Nanobody variants against glutathione S-transferase

The target, an Actinomycetes glutathione S-transferase: MSPHRLFHLVPEAGWRGTGEAYAPDSLRTEGFVHLSTAAQVAGTAGRFFADVDDLLVLHVEVPTDDPHLRWEPAEGPRGTDDFPHYHRALPRHYVVATSRWRSGADRLGRES

The starting nanobody: EVQLVESGGGVVQPGGSLRLSCAASLFTFLPDAMYWYRQAAGIERELIASIALDGSTNYVDSVKGRFTISRDNSENTMYLQMNSLRAEDTGLYYCAALVIPGVDIGDAVFYWGQGTLVTVSS

Folding the sequences together gives this model.
């Protein structure tokens, strides 16, 4: 079984550090790292990061049997599908790539 | 060049069905995820369904059990099968796509289609 291909949104200034693990503020304040599937990530970006200029997308591969990955309901009144939460500091080697988030309704390749 | 073209909108009676299509004109790669949004008059555009390249899907509660998102990767086309339509489903339906670069440094780019109108009226 392939590992889960998941994503984490973070402003560029928040993606710093050289340690073995990544520990965003949510780990301290909520107990877990927020992750998204590809299907979920655009909704999260629009809801929570719409005005962030330098938003990064971390590409996170989590083994399917990792016990710290849990699929839990999102908070809020709407009720949605479960979201992946990582209940420890995220091993940096799970982050296999980074990308910049670009919202481009009028974007056509390099030019409009 | 990325271009998303929706089709399949129209007028239908309550309880009826429609199937929307979104054709993605891309050079060489499949979008990592594709999405249907809808916008009713006077309301913000809302995400209603999404599908990732691995086939995983998400739906908002108001459409679960009535709408089915699917994609045909060989045709680079996404579909929305809408059953048991209600008056509140009336709106402009937008296709969207997310392209996330693989191993190289690059941009994750979110693209919008033009929209197709769905009217549910008696």
């Amino acid at each position: 079984m392939s590992p889960h291909r998941l994503f984490h949104l973070v402003p560029e200034a928040g993606w710093r550090g050289t340690g073995e693990a990544y520990a965003p503020d949510s780990l301290r304040t909520e107990g877990f790292v927020h992750l998204s599937t590809a299907a979920q990530v655009a909704g999260t970006a629009g809801r929570f990061f719409a005005d962030v200029d330098d938003l990064l997308v971390l590409h996170v591969e989590v083994p399917t049997d990792d016990p710290h990955l849990r699929w839990e309901p999102a908070e809020g009144p709407r009720g949605t599908d479960d979201f992946p939460h990582y209940h420890r500091a995220l091993p940096r080697h799970y982050v296999v790539a980074t990308s910049r988030w670009r919202s481009g309704a009028d974007r056509l390749g390099r030019e409009s | 060049e990325v271009q998303l073209v929706e089709s399949g909108g129209g007028v239908v009676q309550p309880g009826g069905s429609l199937r929307l299509s979104c054709a993605a004109s891309l050079f060489t790669f499949l979008p990592d995820a594709m999405y249907w949004y809808r916008q009713a008059a006077g309301i913000e555009r809302e995400l209603i369904a999404s599908i990732a390249l691995d086939g995983s899907t998400n739906y908002v509660d108001s459409v679960k059990g009535r709408f089915t998102i699917s994609r045909d990767n060989s045709e680079n086309t996404m579909y929305l099968q809408m059953n048991s339509l209600r008056a509140e489903d009336t709106g402009l339906y937008y296709c969207a796509a997310l392209v996330i670069p693989g191993v190289d440094i690059g941009d994750a780019v979110f693209y919008w289609g033009q929209g197709t109108l769905v009217t549910v009226s008696s």

The target site includes a helix from Ala38 to Gly43, a strand from Ala97 to Ser103, further strand residues Phe7, Val57 and His59, and loop residues such as Thr80, Asp81 and Gly104. Numbering runs sequentially along each chain, not by an antibody scheme.

All structures and binding effects here are computed predictions, not measurements. Each step mutates the baseline, the best binder so far, and is compared with it. The starting nanobody has no reliably modeled pose, so its contacts are unknown.

Step 1. What happens to binding when the binder carries A108D in CDR3?

Result: Predicted binding deteriorates, and the baseline stays. The variant also lacks a reliable pose, so no contact explains the drop.

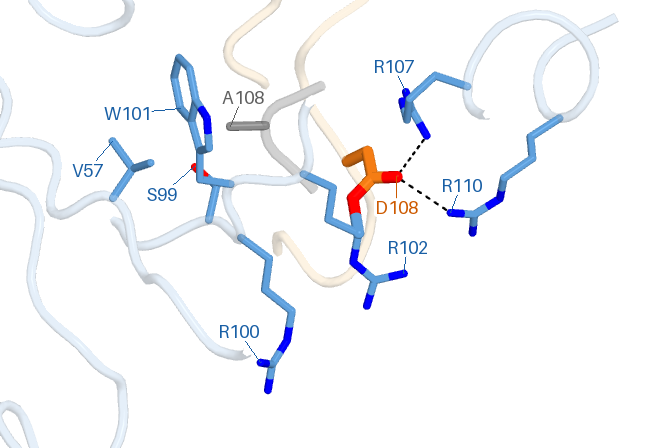
A108D is shown near target Arg100, Trp101 and Arg102, with the old side chain gray, the new one orange and target residues blue. Each close-up shows one of several predicted models, with close polar atoms joined by dashes; the text goes by what most predictions agree on, which may be fewer bonds.

Step 2. In which direction does binding move, if at all, with S50M in CDR2?

Result: Downward, by prediction, so the binder keeps Ser50. The pose remains too uncertain to suggest a cause.

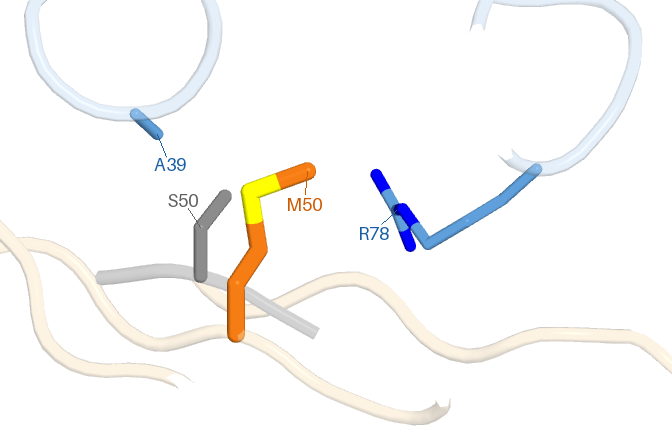
S50M is shown with target Ala39 and Arg78.

Step 3. Could N58A+V109Y+F110Y, spanning CDR2 and CDR3, boost binding?

Result: No, it is expected to reduce binding and is set aside. With simultaneous mutations and no dependable pose, none can be singled out.

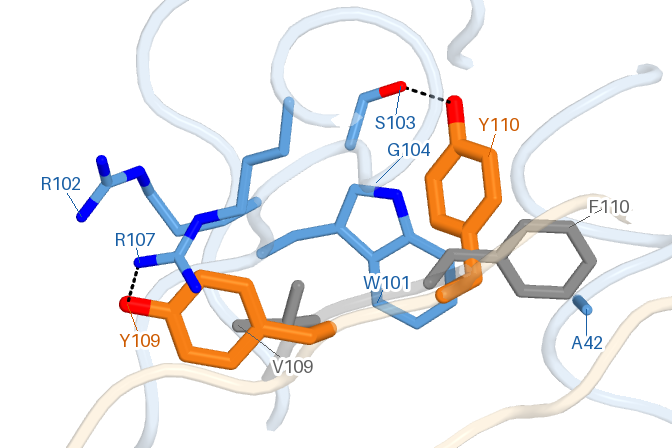
V109Y and F110Y are shown with target Ala42, Trp101 and Arg102.

Step 4. How does G106Y, in CDR3, compare with the baseline?

Result: It roughly matches the baseline in predicted binding and is not adopted. A large ring seems tolerated here, though the pose is still unresolved.

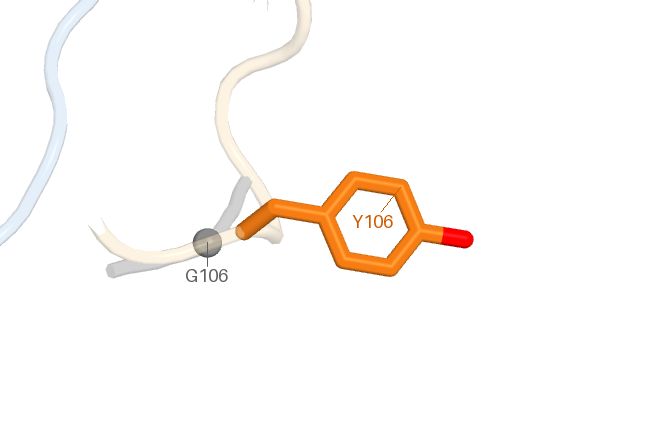
G106Y is shown with no target residue close enough to draw.

Step 5. What is the binding outcome of A52L in CDR2?

Result: A predicted reduction, so the binder keeps Ala52. Without a trustworthy pose, the reason stays open.

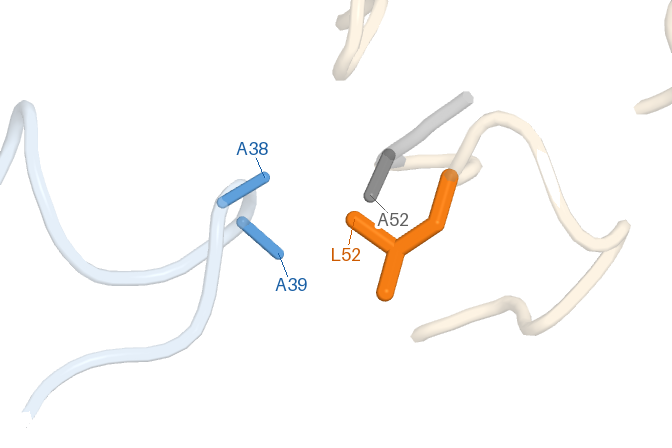
A52L is shown with target Ala38 and Ala39.

Step 6. Which way does I105L, in CDR3, shift affinity?

Result: Upward; computed affinity rises, and this becomes the baseline. The binder now has a credible pose, with its Leu105 backbone hydrogen-bonded to the backbone of target Thr98. Moving the side-chain branch outward may help CDR3 lie along the target strand.

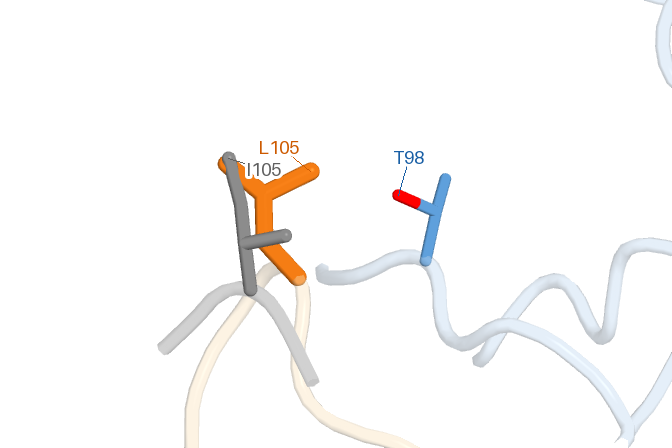
I105L is shown with target Thr98.

Step 7. Binder Ala108 forms backbone-to-backbone hydrogen bonds with target Arg100 and Arg102. What happens to binding with A108E?

Result: Modeled binding deteriorates, and alanine stays. The pose becomes uncertain. Since aspartate also lost ground here, this position may have little tolerance for a larger, acidic side chain, despite the nearby arginines.

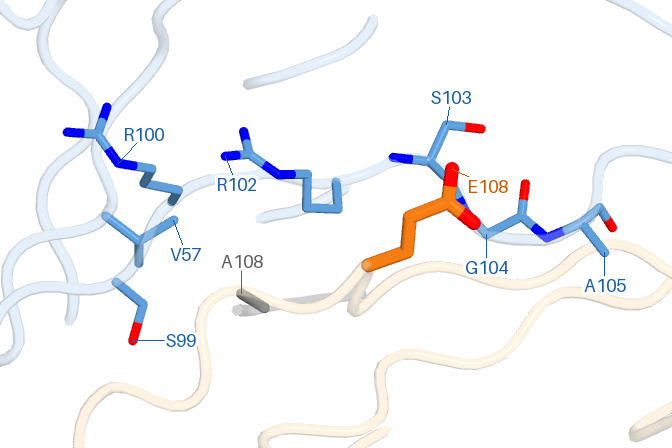
A108E is laid onto the earlier design's pose, near target Val57, Arg100 and Arg102.

Step 8. Binder Asp107 rests against target Arg102 and forms a salt bridge with it. In which direction does binding move with D107G?

Result: Sharply downward in the prediction, so aspartate stays. No reliable pose remains. Glycine gives up the charge pairing and adds flexibility, either of which could unsettle the loop.

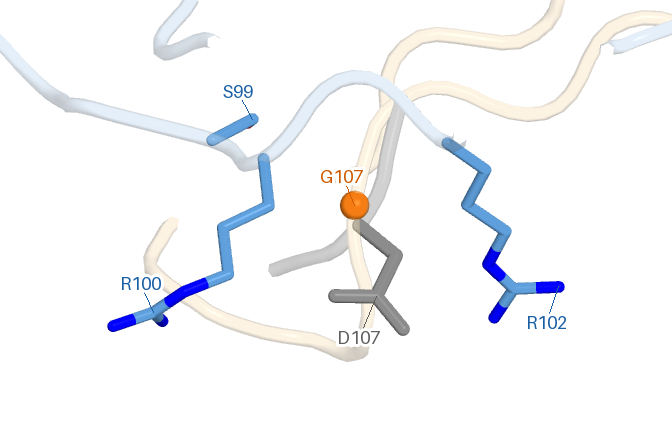
D107G is shown with target Ser99, Arg100 and Arg102.

Step 9. Binder Ala33, in CDR1, touches target Ala38, and binder Gly106 pairs backbones with target Arg100. Binder Phe110 sits against target Ala42 and Trp101, with backbone bonds to Arg102 and Gly104. Could A33M+G106N+F110T boost binding?

Result: No, predicted binding falls steeply, and the baseline holds. The binder can no longer be placed with confidence. Losing hydrophobic bulk at position 110 is a plausible cause, but the other mutations may contribute.

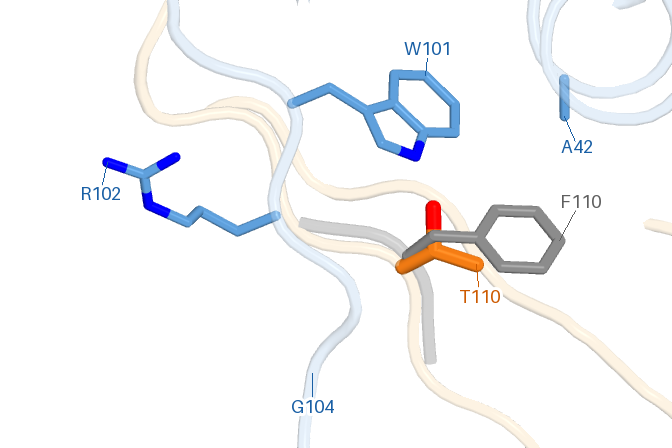
F110T is laid onto the earlier design's pose, near target Ala42 and Trp101.

Step 10. Binder Phe110 lies between the target's helix and strand, at Ala42 and Trp101. How does F110L compare with the baseline?

Result: It is predicted to far outperform the baseline and replaces it. Leucine keeps those contacts and the backbone bonds and also reaches target Ser103, which gains a hydrogen bond from binder framework residue Trp112. A smaller hydrophobic side chain probably lets this end of CDR3 seat more closely.

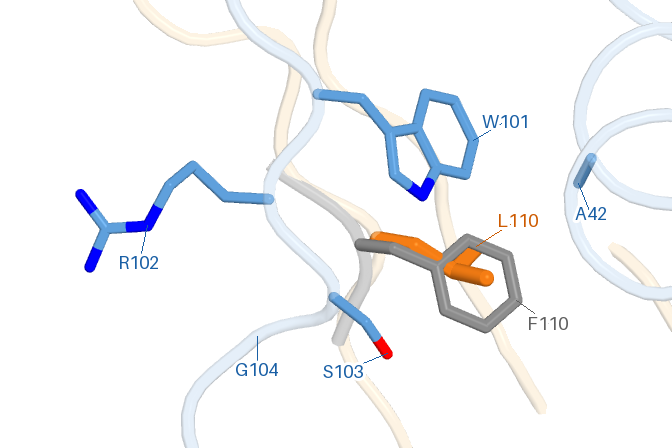
F110L is shown with target Ala42, Trp101 and Ser103.

Step 11. Binder Gly106 meets target Arg100 backbone to backbone. What is the binding outcome of G106T?

Result: No meaningful predicted shift, so the baseline stands. Threonine keeps the pairing and adds hydrogen bonds to target Ser99. Binder Asp32 forms a salt bridge with target Arg5 and binder Ile100 reaches target His59, while binder Pro101 leaves target Ser99. Extra contacts need not mean a better design.

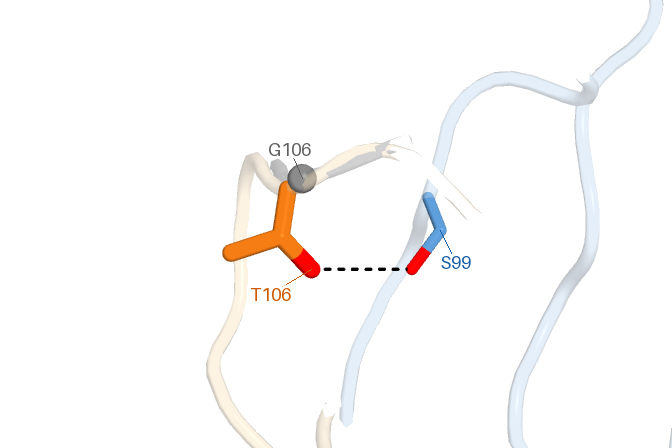
G106T is shown with target Ser99.

Step 12. Binder Gly102, in CDR3, has no lasting contact with the target. Which way does G102P shift affinity?

Result: Downward; expected affinity drops, and the baseline is unchanged. Proline makes no lasting contact either. Although some contacts appear elsewhere, binder Pro101 leaves target Ser99, and binder Asp104 loses target Ala97 and the Thr98 backbone. The rigid ring may reshape the loop unfavorably in this sequence context.

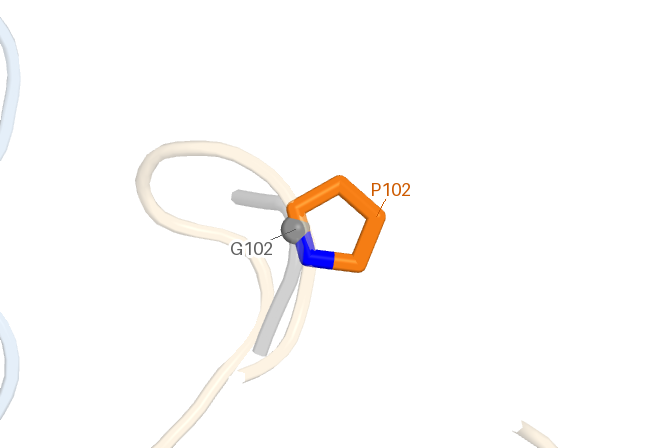
G102P is shown with no target residue near enough to draw.

Step 13. Binder Ile100, in CDR3, leans on target Phe7. What happens to binding with I100R?

Result: Predicted binding deteriorates greatly, so isoleucine stays. Arginine still touches target Phe7 and hydrogen-bonds to target His59, but it comes close to target Arg5. Repulsion between the positive charges probably outweighs the new bond.

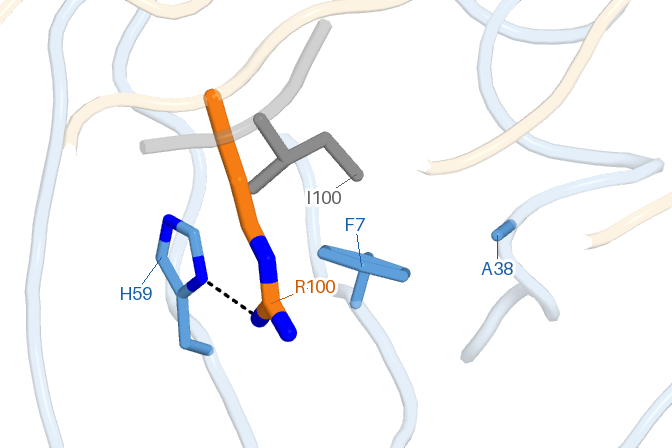
I100R is shown with target Phe7, Ala38 and His59.

Step 14. Binder Ala52 grazes target Ala39, and binder Leu98 contacts target Trp101. Binder Asp104 touches target Ala97 and hydrogen-bonds to target Thr98. In which direction does binding move with A52M+L98I+D104F?

Result: Downward in the model, and the set is dropped. Binder Met52 presses on target Ala39 and binder Ile98 adds target Val41, but binder Phe104 finds no stable partner. Hydrogen bonds from binder Leu105 to target Thr98 and binder Lys64 to target Thr80 also disappear. The lost bonds may cost more than the added packing returns.

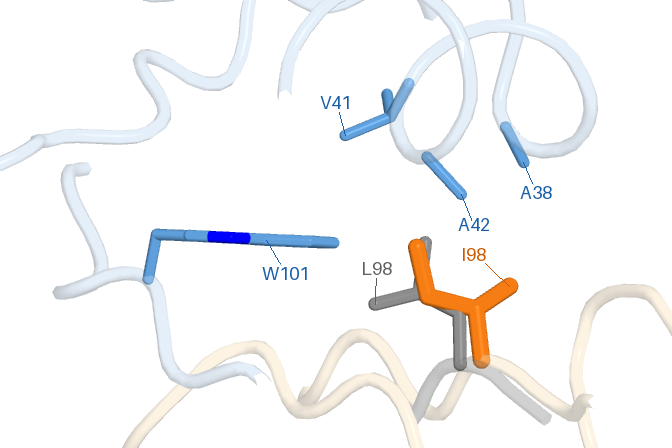
L98I is shown with target Val41, Ala42 and Trp101.

Step 15. Binder Pro101, in CDR3, rests on target Ser99. Could P101D boost binding?

Result: No, computed binding stays about level, and proline remains. Aspartate hydrogen-bonds to target Ser99, while binder Asp104 lets go of target Ala97 and Thr98. The gain and losses may cancel.

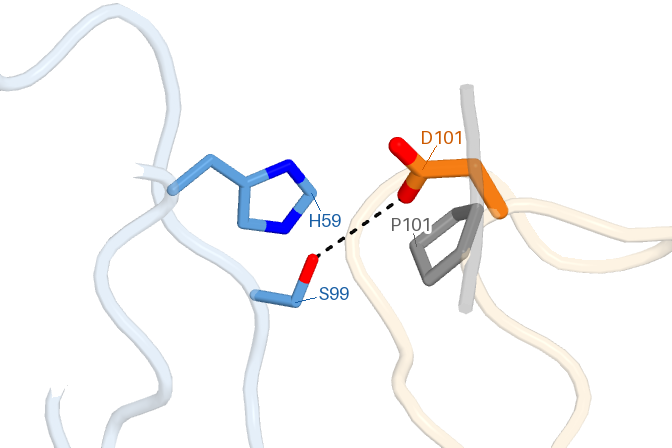
P101D is shown with target His59 and Ser99.

Step 16. Binder Leu110 nestles against target Ala42, Trp101 and Ser103. How does L110D compare with the baseline?

Result: It falls far below the baseline in predicted binding, so leucine stays. The pose becomes unreliable, probably because burying a charge against this largely nonpolar patch is costly.

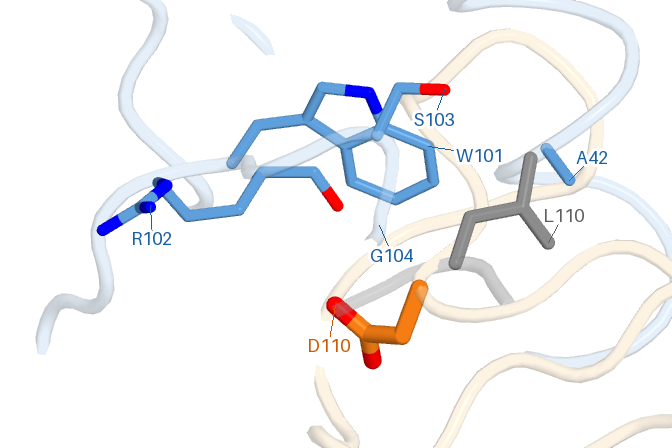
L110D is laid onto the earlier design's pose, near target Ala42, Trp101 and Ser103.

Step 17. Binder Tyr35, in CDR1, covers target Ala39 and Ala42 and hydrogen-bonds to the target's Ala38 backbone. Binder Pro101 touches target Ser99, and binder Asp107 pairs with target Arg102. What is the binding outcome of Y35I+P101Y+D107E?

Result: A predicted reduction, leaving the baseline in place. Binder Glu107 preserves the salt bridge, but Ile35 only brushes target Ala42, and binder Tyr101 has no consistent contact. A looser hold on the helix may be responsible, though no mutation is isolated.

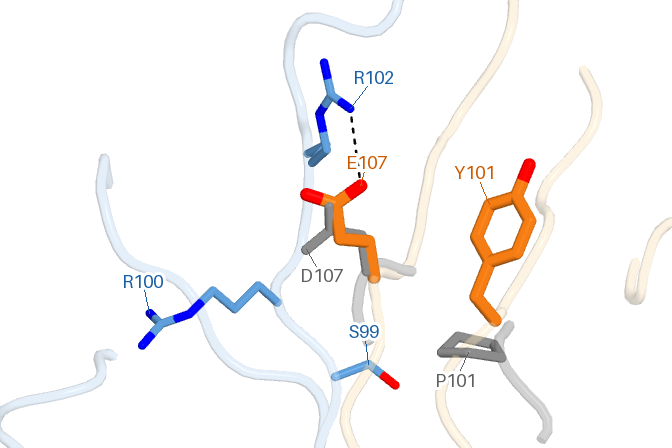
P101Y and D107E are shown with target Ser99, Arg100 and Arg102.

Step 18. Binder Pro101 and Val109 lie against target Ser99 and Arg102, respectively, and binder Gly106 bonds to the backbone of target Arg100. Which way does P101T+G106Q+V109D shift affinity?

Result: Downward; modeled affinity drops, and none is kept. Binder Gln106 retains the backbone bond, but the new threonine and aspartate only skim target His59 and Arg102, respectively. Binder Asp104 also loses target Ala97 and Thr98. The new acid seems to give up packing without earning a salt bridge, though its share of the drop is unknown.

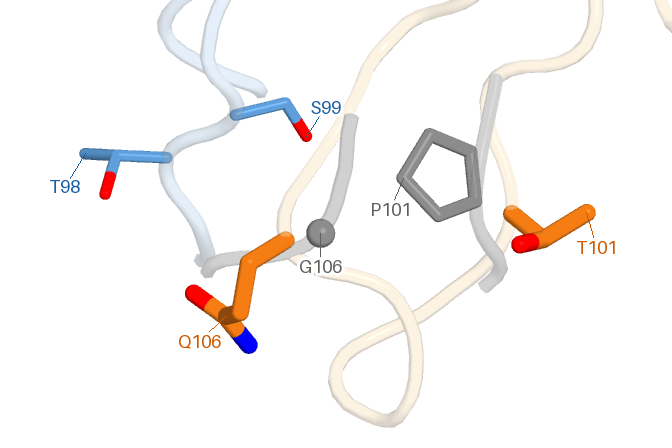
P101T and G106Q are shown with target Thr98 and Ser99.

Step 19. Binder Gly102 has no stable contact, binder Val103 grazes target Thr98, and binder Gly106 pairs backbones with target Arg100. What happens to binding with G102P+V103E+G106T?

Result: Predicted binding improves, and this becomes the baseline. Binder Pro102 and Glu103 make no lasting contacts, and Thr106 keeps the backbone bond. Binder Ile100 and Leu105 now meet target His59, and Leu105 gains a backbone hydrogen bond to target Ser99, while binder Pro101 and Asp104 lose contacts. G102P alone ranks worse and G106T alone level, so the gain may come from V103E or from the combination reshaping the loop.

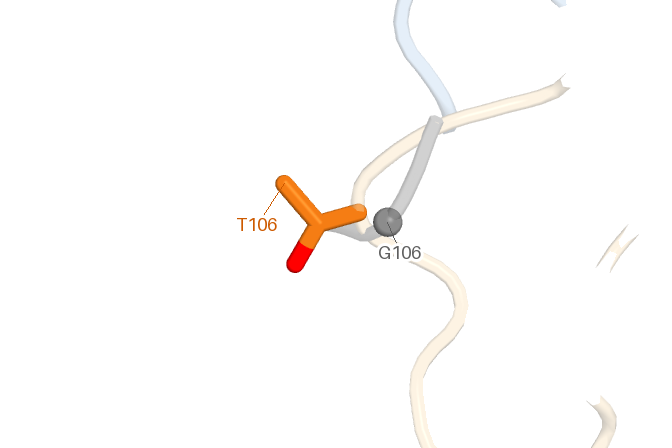
G106T is shown with no target residue close enough to draw.

The best design overall carries G102P+V103E+I105L+G106T+F110L. It ranks far above the start in predicted binding and has a confidently modeled interface.

Its sequence: EVQLVESGGGVVQPGGSLRLSCAASLFTFLPDAMYWYRQAAGIERELIASIALDGSTNYVDSVKGRFTISRDNSENTMYLQMNSLRAEDTGLYYCAALVIPPEDLTDAVLYWGQGTLVTVSS

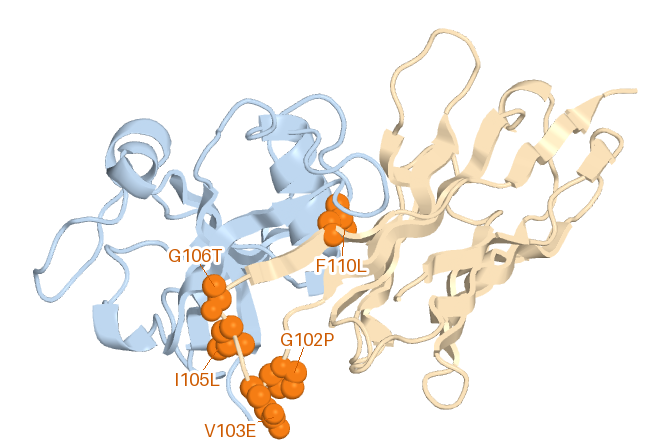
The final complex shows the target in pale blue and the binder in pale orange, with side chains that differ from the start as orange spheres.

What does this target want from a binder? The predictions favor a CDR3 that runs along the target strand, held by backbone hydrogen bonds from binder positions 105, 106, 108 and 110. They prefer leucine at 105, a small alanine at 108, an acid at 107 facing target Arg102, and leucine at 110 against target Ala42, Trp101 and Ser103. Binder position 106 is more permissive.

Around that stretch, the favored design sets hydrophobic Leu98, Ile100 and Val109 against target Trp101, Phe7 and Arg102, respectively. Binder Ala33, Tyr35 and Ser50 hold the helix, while binder Asn58 and Lys64 give target Asp81 polar partners. The predictions argue against acids at binder positions 108 and 110, arginine at 100, glycine at 107, and bulkier side chains at 50 and 52.